# Designing a minibinder for a ParB-like nuclease family protein

The target is a ParB-like nuclease family protein from Anaeroplasma: MQIKRDRCDNFYTFDNKALGNCFTVYNGKEIYHYEFEINQNQALVKYDSIIFIKDAINEFRKYNKNVIRFYNSDRSFYLGFDEIQTFKLPIDILQPSKFFIDMDKYKAIEKHLENETFVVPVCIIDDEYVLLDGHARVRYLIDNYIKMIDVYMDNPSINVQNYVYIAKENNLFKVKNMEILPHEEYLEYLEQTGIEDN

The starting design is an 84-residue minibinder: MEETEEEIFERAIRAALRRFGLGSEEALASVREYLRNGEFEEAAEEILEEVAGKLSPEEYQQFSDALSLALKIIQFKARRRARQ

This is the structural model for those sequences.
């Protein structure tokens, strides 16, 4: 059984393609789709089969640990997790660990504010807070004159140290300095560098 | 004004050497001509040979990955500029 994060075209009623909240489960010849509609620390799960819903939730939480309550399509409660500890940080002290922002993701955040959480994962490297994910969400807040964000401590992937050093080498010390690329160029960037997005 | 690709990649080499506790001036001297000529892959190969005996296999792979990624970012930005 394999689970892939995909940007499926309008599989359910959610416009979640650009947000990365769609997952496909492959089990032999069987293919099942799971889509998460986020509202603060909760998510509604839409699916074509309940069989792998728990596996899909676990995969979704790799990107969204602050989402802790999951509901079936009929809005009945299905599964919950422990709350994580959050705290506020000034946005301008967050060191990016990515080089560009996908314009499609940025526009999707603007379009679906109620389906986004502005709680982002960080870690500490060399006595600095490093932003691990959510660069487009943070950039949206900057562009709307918001200076503080809720964060939680998370574990960096093995590549984050390299990404931080390269960001600094390119004079990217703040999220406000990241360039937003048209989606086609963003995909080219990922392909040419081999960087795994989100 | 903006840094040259040479300056950016030299800084990437310095940062990688520093990260692993290695001296930078002798290593950079060995690749200065490659950098000056924009021969960045050749510079990376020479630096990797220089550090190979000084790093564990895991450290060597991390060093190599850092230089490879830095060069790929430089190349991506160069291609974008050429399309202007």
């Amino acid at each position: 059984m394999q689970i892939k994060r995909d940007r499926c075209d309008n599989f359910y009623t959610f416009d979640n393609k650009a947000l990365g909240n769609c997952f496909t489960v492959y089990n032999g010849k069987e293919i099942y789709h799971y889509e998460f509609e986020i509202n603060q620390n909760q998510a509604l799960v839409k699916y074509d089969s309940i069989i792998f819903i728990k596996d899909a939730i676990n995969e979704f939480r790799k990107y969204n640990k602050n989402v802790i309550r999951f509901y079936n399509s009929d809005r009945s409660f299905y599964l919950g997790f422990d709350e994580i500890q959050t705290f506020k940080l000034p946005i301008d002290i967050l060191q990016p660990s990515k080089f560009f922002i996908d314009m499609d993701k940025y526009k999707a955040i603007e379009k679906h504010l109620e389906n986004e959480t502005f709680v982002v994962p960080v870690c500490i490297i060399d006595d600095e807070y490093v932003l691990l994910d959510g660069h487009a969400r943070v950039r949206y807040l900057i562009d709307n004159y918001i200076k503080m964000i809720d964060v939680y401590m998370d574990n960096p992937s093995i590549n984050v140290q390299n990404y931080v050093y390269i960001a600094k080498e390119n004079n990217l010390f703040k999220v406000k300095n990241m360039e937003i690329l048209p989606h086609e160029e963003y995909l080219e960037y990922l392909e040419q560098t081999g960087i795994e997005d989100n | 004004m903006e840094e040259t690709e040479e300056e950016i990649f030299e800084r990437a080499i310095r940062a990688a050497l520093r990260r692993f506790g290695l001296g930078s001036e002798e290593a950079l001297a060995s690749v200065r001509e490659y950098l000056r000529n924009g021969e960045f892959e050749e510079a990376a190969e020479e630096i990797l040979e220089e550090v190979a005996g000084k790093l564990s296999p895991e450290e060597y792979q991390q060093f190599s990955d850092a230089l490879s990624l830095a060069l790929k970012i430089i190349q991506f930005k160069a291609r974008r500029r050429a399309r202007q």

The site is largely helical. Its nonpolar side chains include Phe99, Phe100, Ile166, Leu181 and Tyr189, and its acidic ones include Glu169, Glu179, Glu185 and Glu188. The binder meets it with helices 1 and 4.

All structures and binding outcomes here come from computer models, not measurements. Each trial mutates the parent, meaning the best design so far. Mutated residues always belong to the binder.

## Trial 1

Phe76 to His, in helix 4, has a large negative predicted effect. The phenylalanine lies against the target's Phe100, Leu181, Glu188 and Tyr189, whereas the histidine variant yields no reliable model of the complex. A smaller, more polar ring probably suits this mostly nonpolar pocket poorly.

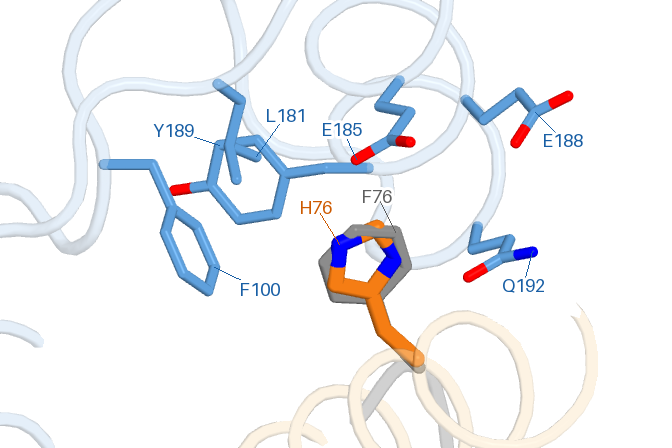
Phe76 to His near the target's Phe100, Leu181 and Tyr189, with the old side chain gray, the new one orange and target residues blue. Only one of the repeated predictions is pictured each time, with dashes for its possible hydrogen bonds; the description keeps to bonds found in a majority of the models.

## Trial 2

Arg19 to Met, Gln62 to Asn and Ala66 to Val together leave predicted binding about the same. In helix 1, methionine keeps the arginine's contact with the target's Tyr165 but loses its hydrogen bonds to Gln161 and Asn162. In helix 4, position 62 still only grazes Asn162, while the bulkier Val66 rests against Asn162 and Ile166. Gains and losses may cancel.

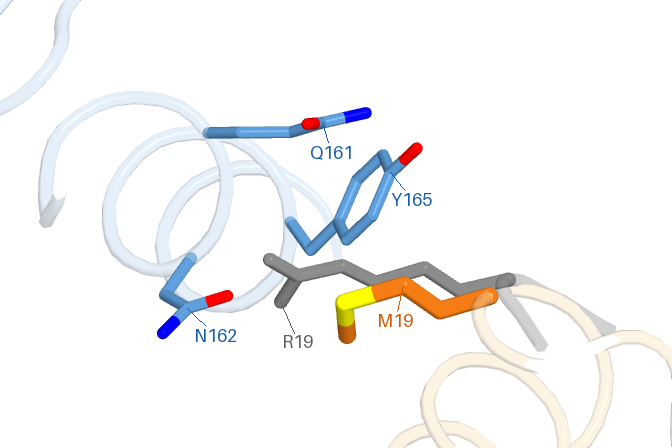
Arg19 to Met beside the target's Gln161, Asn162 and Tyr165.

## Trial 3

Arg79 to Lys, in helix 4, has essentially no predicted effect. The shorter lysine gives up a hydrogen bond to the target's Gln192, but the binder's Gln75 forms one instead, which may compensate.

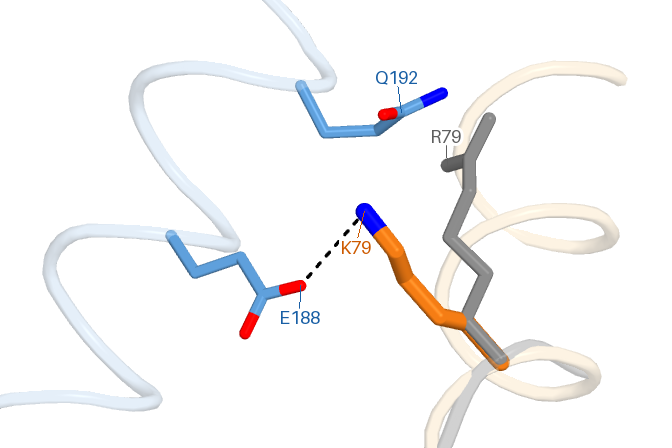
Arg79 to Lys near the target's Glu188 and Gln192.

## Trial 4

With Lys72 to Arg, in helix 4, predicted binding holds steady. Both side chains lean on the target's Thr193, and arginine adds a hydrogen bond to its backbone. An extra hydrogen bond need not help, since its partners must first give up water.

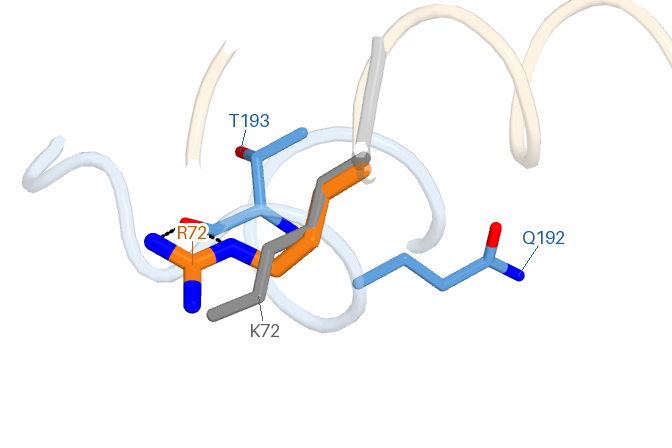
Lys72 to Arg beside the target's Gln192 and Thr193.

## Trial 5

Leu69 to Tyr with Arg79 to Ala, both in helix 4, is predicted to bind much more weakly. Leucine nestles among the target's Phe99, Tyr163, Ile166, Thr193 and Ile195, and tyrosine loses Phe99 and Thr193. Alanine cannot supply the hydrogen bond to Gln192. The large, polar-tipped ring may fit the leucine's pocket badly, though neither mutation is tested alone.

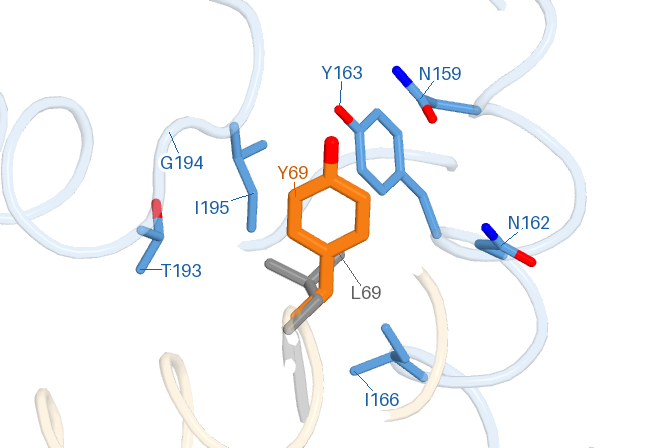
Leu69 to Tyr among the target's Tyr163, Ile166, Thr193 and Ile195.

## Trial 6

Combining Lys72 to Arg and Arg79 to Lys makes little difference to predicted binding. Arg72 now hydrogen-bonds to the backbone of the target's Gln192, which also bonds with the binder's Lys79 and Gln75. Elsewhere, the binder's Ile73 loses contact with Tyr189. Either basic residue seems acceptable at both mutated positions.

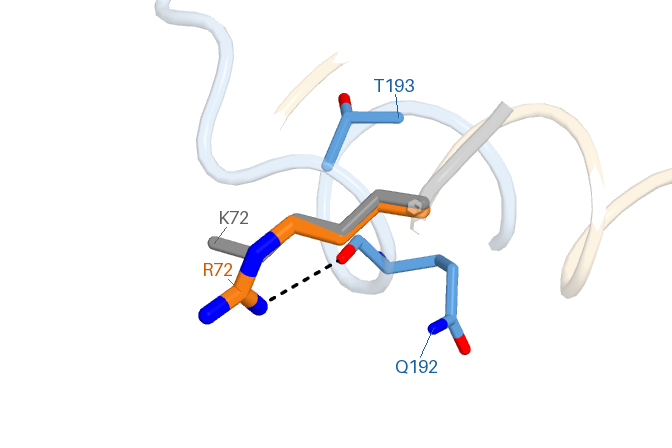
Lys72 to Arg next to the target's Gln192 and Thr193.

## Trial 7

For Arg11 to Asn, in helix 1, the predicted effect is neutral. Arginine lies along the target's Glu169 and hydrogen-bonds to its backbone, while the short asparagine hardly reaches it. These contacts appear dispensable in this parent.

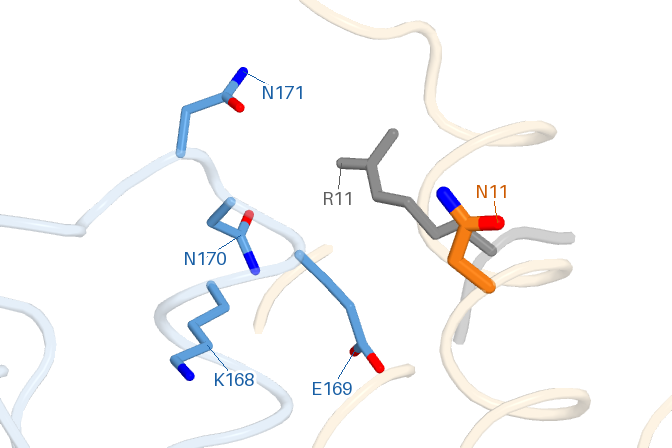
Arg11 to Asn near the target's Glu169 and Asn170.

## Trial 8

Phe40 to Leu, Ile73 to Leu and Arg79 to Lys together make predicted binding stronger. Position 40, in helix 3, has no lasting target contact in either form. In helix 4, Leu73 keeps the isoleucine's contacts with the target's Phe99 and Tyr189 and adds Thr193, while Lys79 retains the hydrogen bond to Gln192. The binder's Gln75 and Phe76 also engage Gln192, and its Arg11 gains a salt bridge to Glu169.

Leucine favors a helix more than isoleucine does, which may help. Lys79 alone was neutral, but the contributions cannot be separated further. This design becomes the parent.

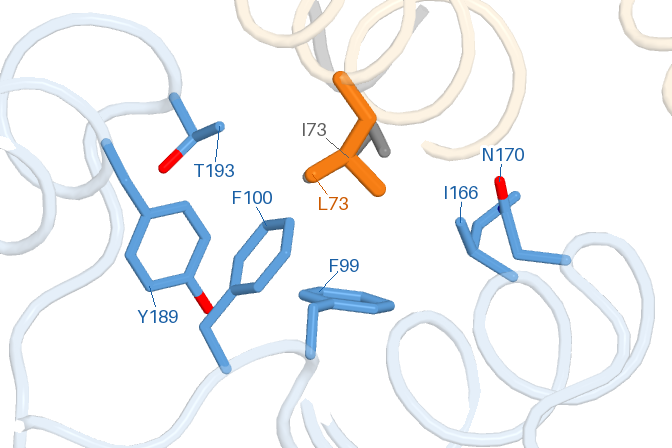
Ile73 to Leu near the target's Phe99, Tyr189 and Thr193.

## Trial 9

Predicted binding is weaker with Ala15 to Trp, Arg80 to His and Arg83 to Asn. In helix 1, tryptophan trades the alanine's contact with the target's Glu169 for Gln161, Asn162 and Tyr165. In helix 4, Arg80's salt bridges to Glu179 and Glu185 give way to a hydrogen bond with Glu185, and Asn83 loses the bridge to Glu188. Removing positive charge beside this acidic patch is a plausible cause, but the bulky tryptophan may share the blame.

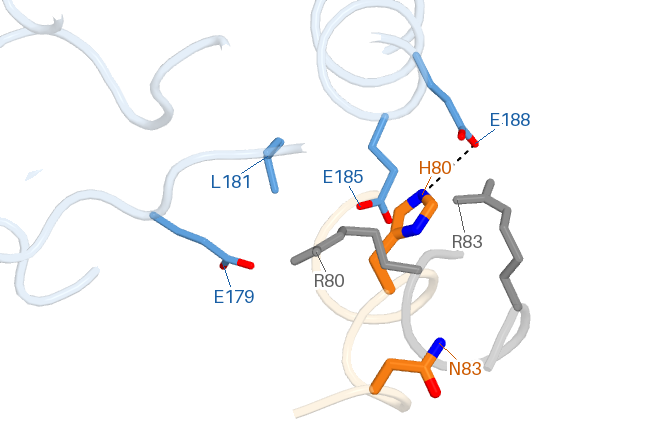
Arg80 to His and Arg83 to Asn near the target's Glu179, Glu185 and Glu188.

## Trial 10

Arg11 to Gly with Ala15 to Pro has a strongly negative predicted effect. Both original residues rest on the target's Glu169, with Arg11 also forming a salt bridge and a hydrogen bond, and their replacements only brush it. Since Asn11 was tolerated earlier, damage to helix 1 is a likely explanation: glycine is flexible, and proline lacks the backbone NH that a helix needs.

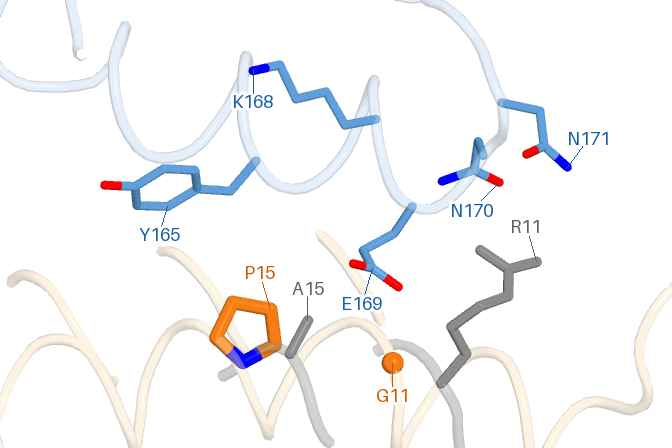
Arg11 to Gly and Ala15 to Pro near the target's Tyr165 and Glu169.

## Trial 11

The Phe76 to Ile variant is predicted to bind far more weakly. Isoleucine still touches the target's Phe100 and Tyr189 but loses Leu181, Glu188 and Gln192. The binder's neighboring Gln75 and Lys77 also lose their hydrogen bonds. Nonpolar character alone seems insufficient without the ring's size and shape.

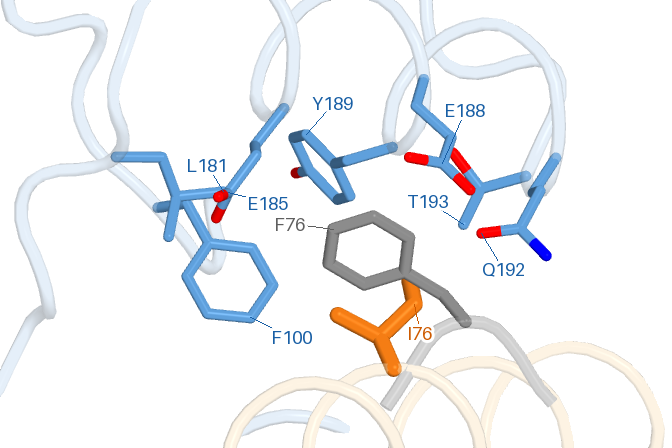
Phe76 to Ile among the target's Phe100, Leu181 and Tyr189.

## Trial 12

Ala44 to Arg, Glu59 to Arg and Gln75 to Glu leave predicted binding essentially unchanged. Positions 44, in helix 3, and 59, in helix 4, stay clear of the target. Glu75, also in helix 4, can accept a hydrogen bond as glutamine does, and it keeps the link to the target's Gln192.

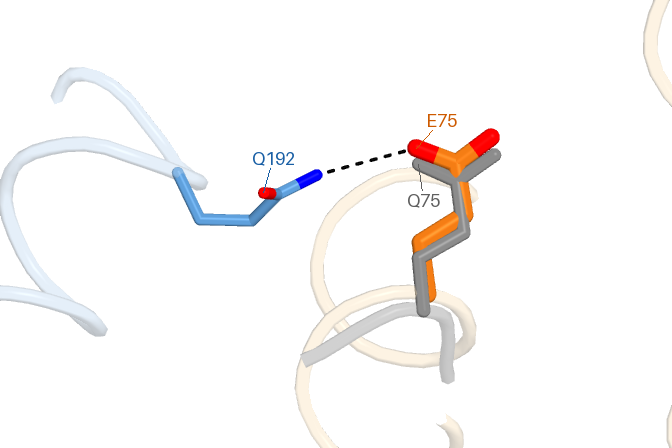
Gln75 to Glu beside the target's Gln192.

## Trial 13

Ala66 to Gly, in helix 4, has a positive predicted effect. Alanine skims the target's Asn162 and Ile166, and glycine skims these and Tyr165, while the binder's Leu73 loses Thr193. Removing the methyl group might let the helix settle differently, but valine was tolerated here in trial 2, and the contacts do not explain the gain. Gly66 is carried forward.

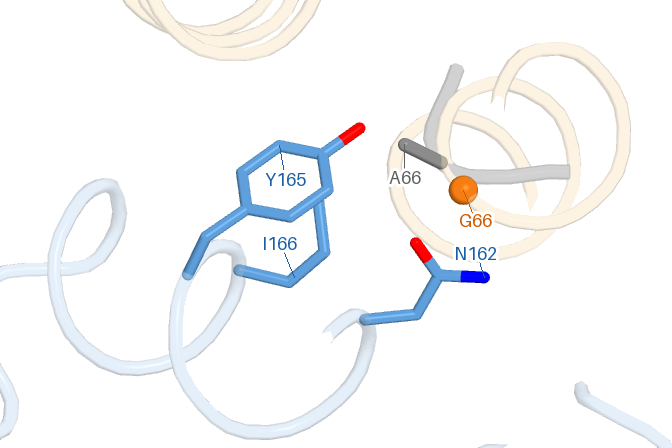
Ala66 to Gly facing the target's Asn162, Tyr165 and Ile166.

## Trial 14

With Ile8 to Met and Glu50 to Met, the design is predicted to bind more tightly. Ile8, in helix 1, lies at the fringe of the target's Glu169 and Asn170, and Met8 makes no stable contact. Position 50, in helix 3, has none before or after. No new contact accounts for the gain, which may arise within the binder's own fold. Both methionines join the parent.

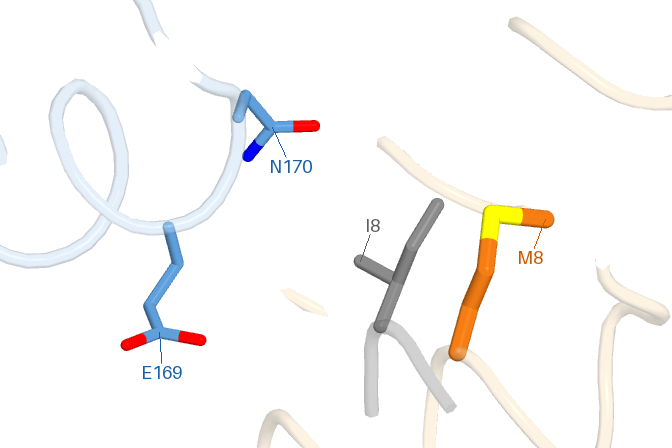
Ile8 to Met near the target's Glu169 and Asn170.

## Trial 15

Arg19 to Trp with Arg83 to Ala has no appreciable predicted effect. Tryptophan loses the hydrogen bonds to the target's Gln161 and Asn162 but lies against Ile125, Gln161 and Tyr165. Alanine gives up the salt bridge to Glu188. Either the added packing offsets these losses or the polar contacts contribute little.

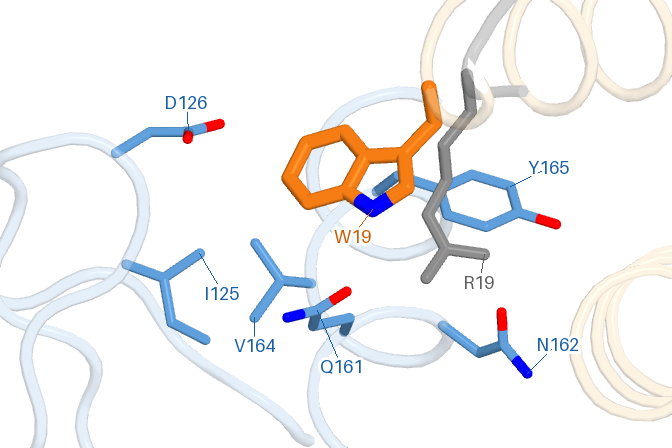
Arg19 to Trp near the target's Ile125, Gln161 and Tyr165.

## Trial 16

Phe76 to Val makes predicted binding weaker. Valine keeps the target's Tyr189 and Gln192 but no longer reaches Phe100, Leu181 or Glu188, probably leaving the pocket underfilled. The contacts do not explain why the penalty is milder than for isoleucine, which was tried in a different parent.

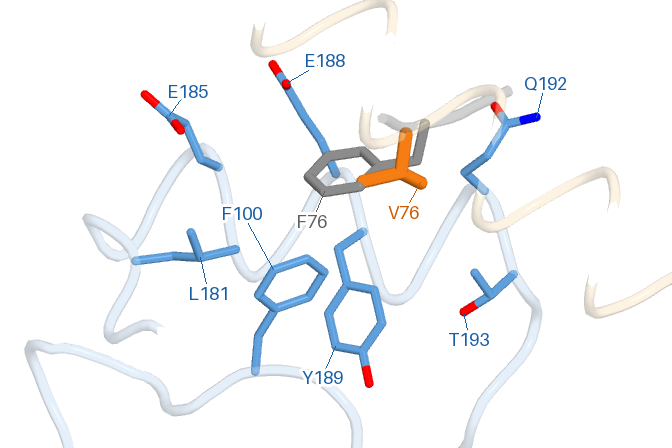
Phe76 to Val among the target's Phe100, Leu181, Tyr189 and Gln192.

## The final design

The best design is the one from trial 14: MEETEEEMFERAIRAALRRFGLGSEEALASVREYLRNGELEEAAEEILEMVAGKLSPEEYQQFSDGLSLALKLIQFKAKRRARQ

It carries Ile8 to Met, Phe40 to Leu, Glu50 to Met, Ala66 to Gly, Ile73 to Leu and Arg79 to Lys. It is predicted to bind much more tightly than the starting design, and its interface is modeled with confidence.

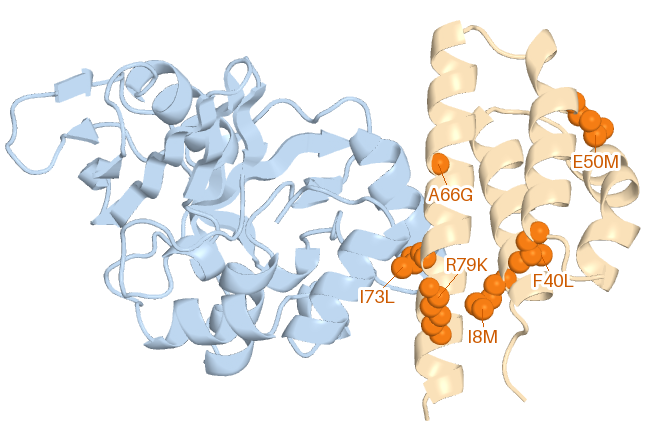
The final complex, with the target pale blue, the binder pale orange and side chains that differ from the start as orange spheres.

## What this target wants

The predictions favor a nonpolar face on binder helix 4. The clearest requirement is Phe76, set against the target's Phe100, Leu181 and Tyr189. Leu69 and Leu73 extend this face over Phe99, although the evidence for both comes from combined mutations. Glycine is favored at position 66.

Around this core, the predictions support keeping the binder's Arg80 opposite the target's Glu179 and Glu185. Binder positions 72 and 79 accept lysine or arginine, while 11, 19, 75 and 83 appear more forgiving. Helix 1 seems best kept intact, with the small Ala15 against the target's Tyr165 and Glu169.

The predictions argue against histidine, isoleucine or valine at binder position 76. More tentatively, they disfavor tyrosine at 69, glycine or proline within helix 1, and removing both arginines that face the acidic patch.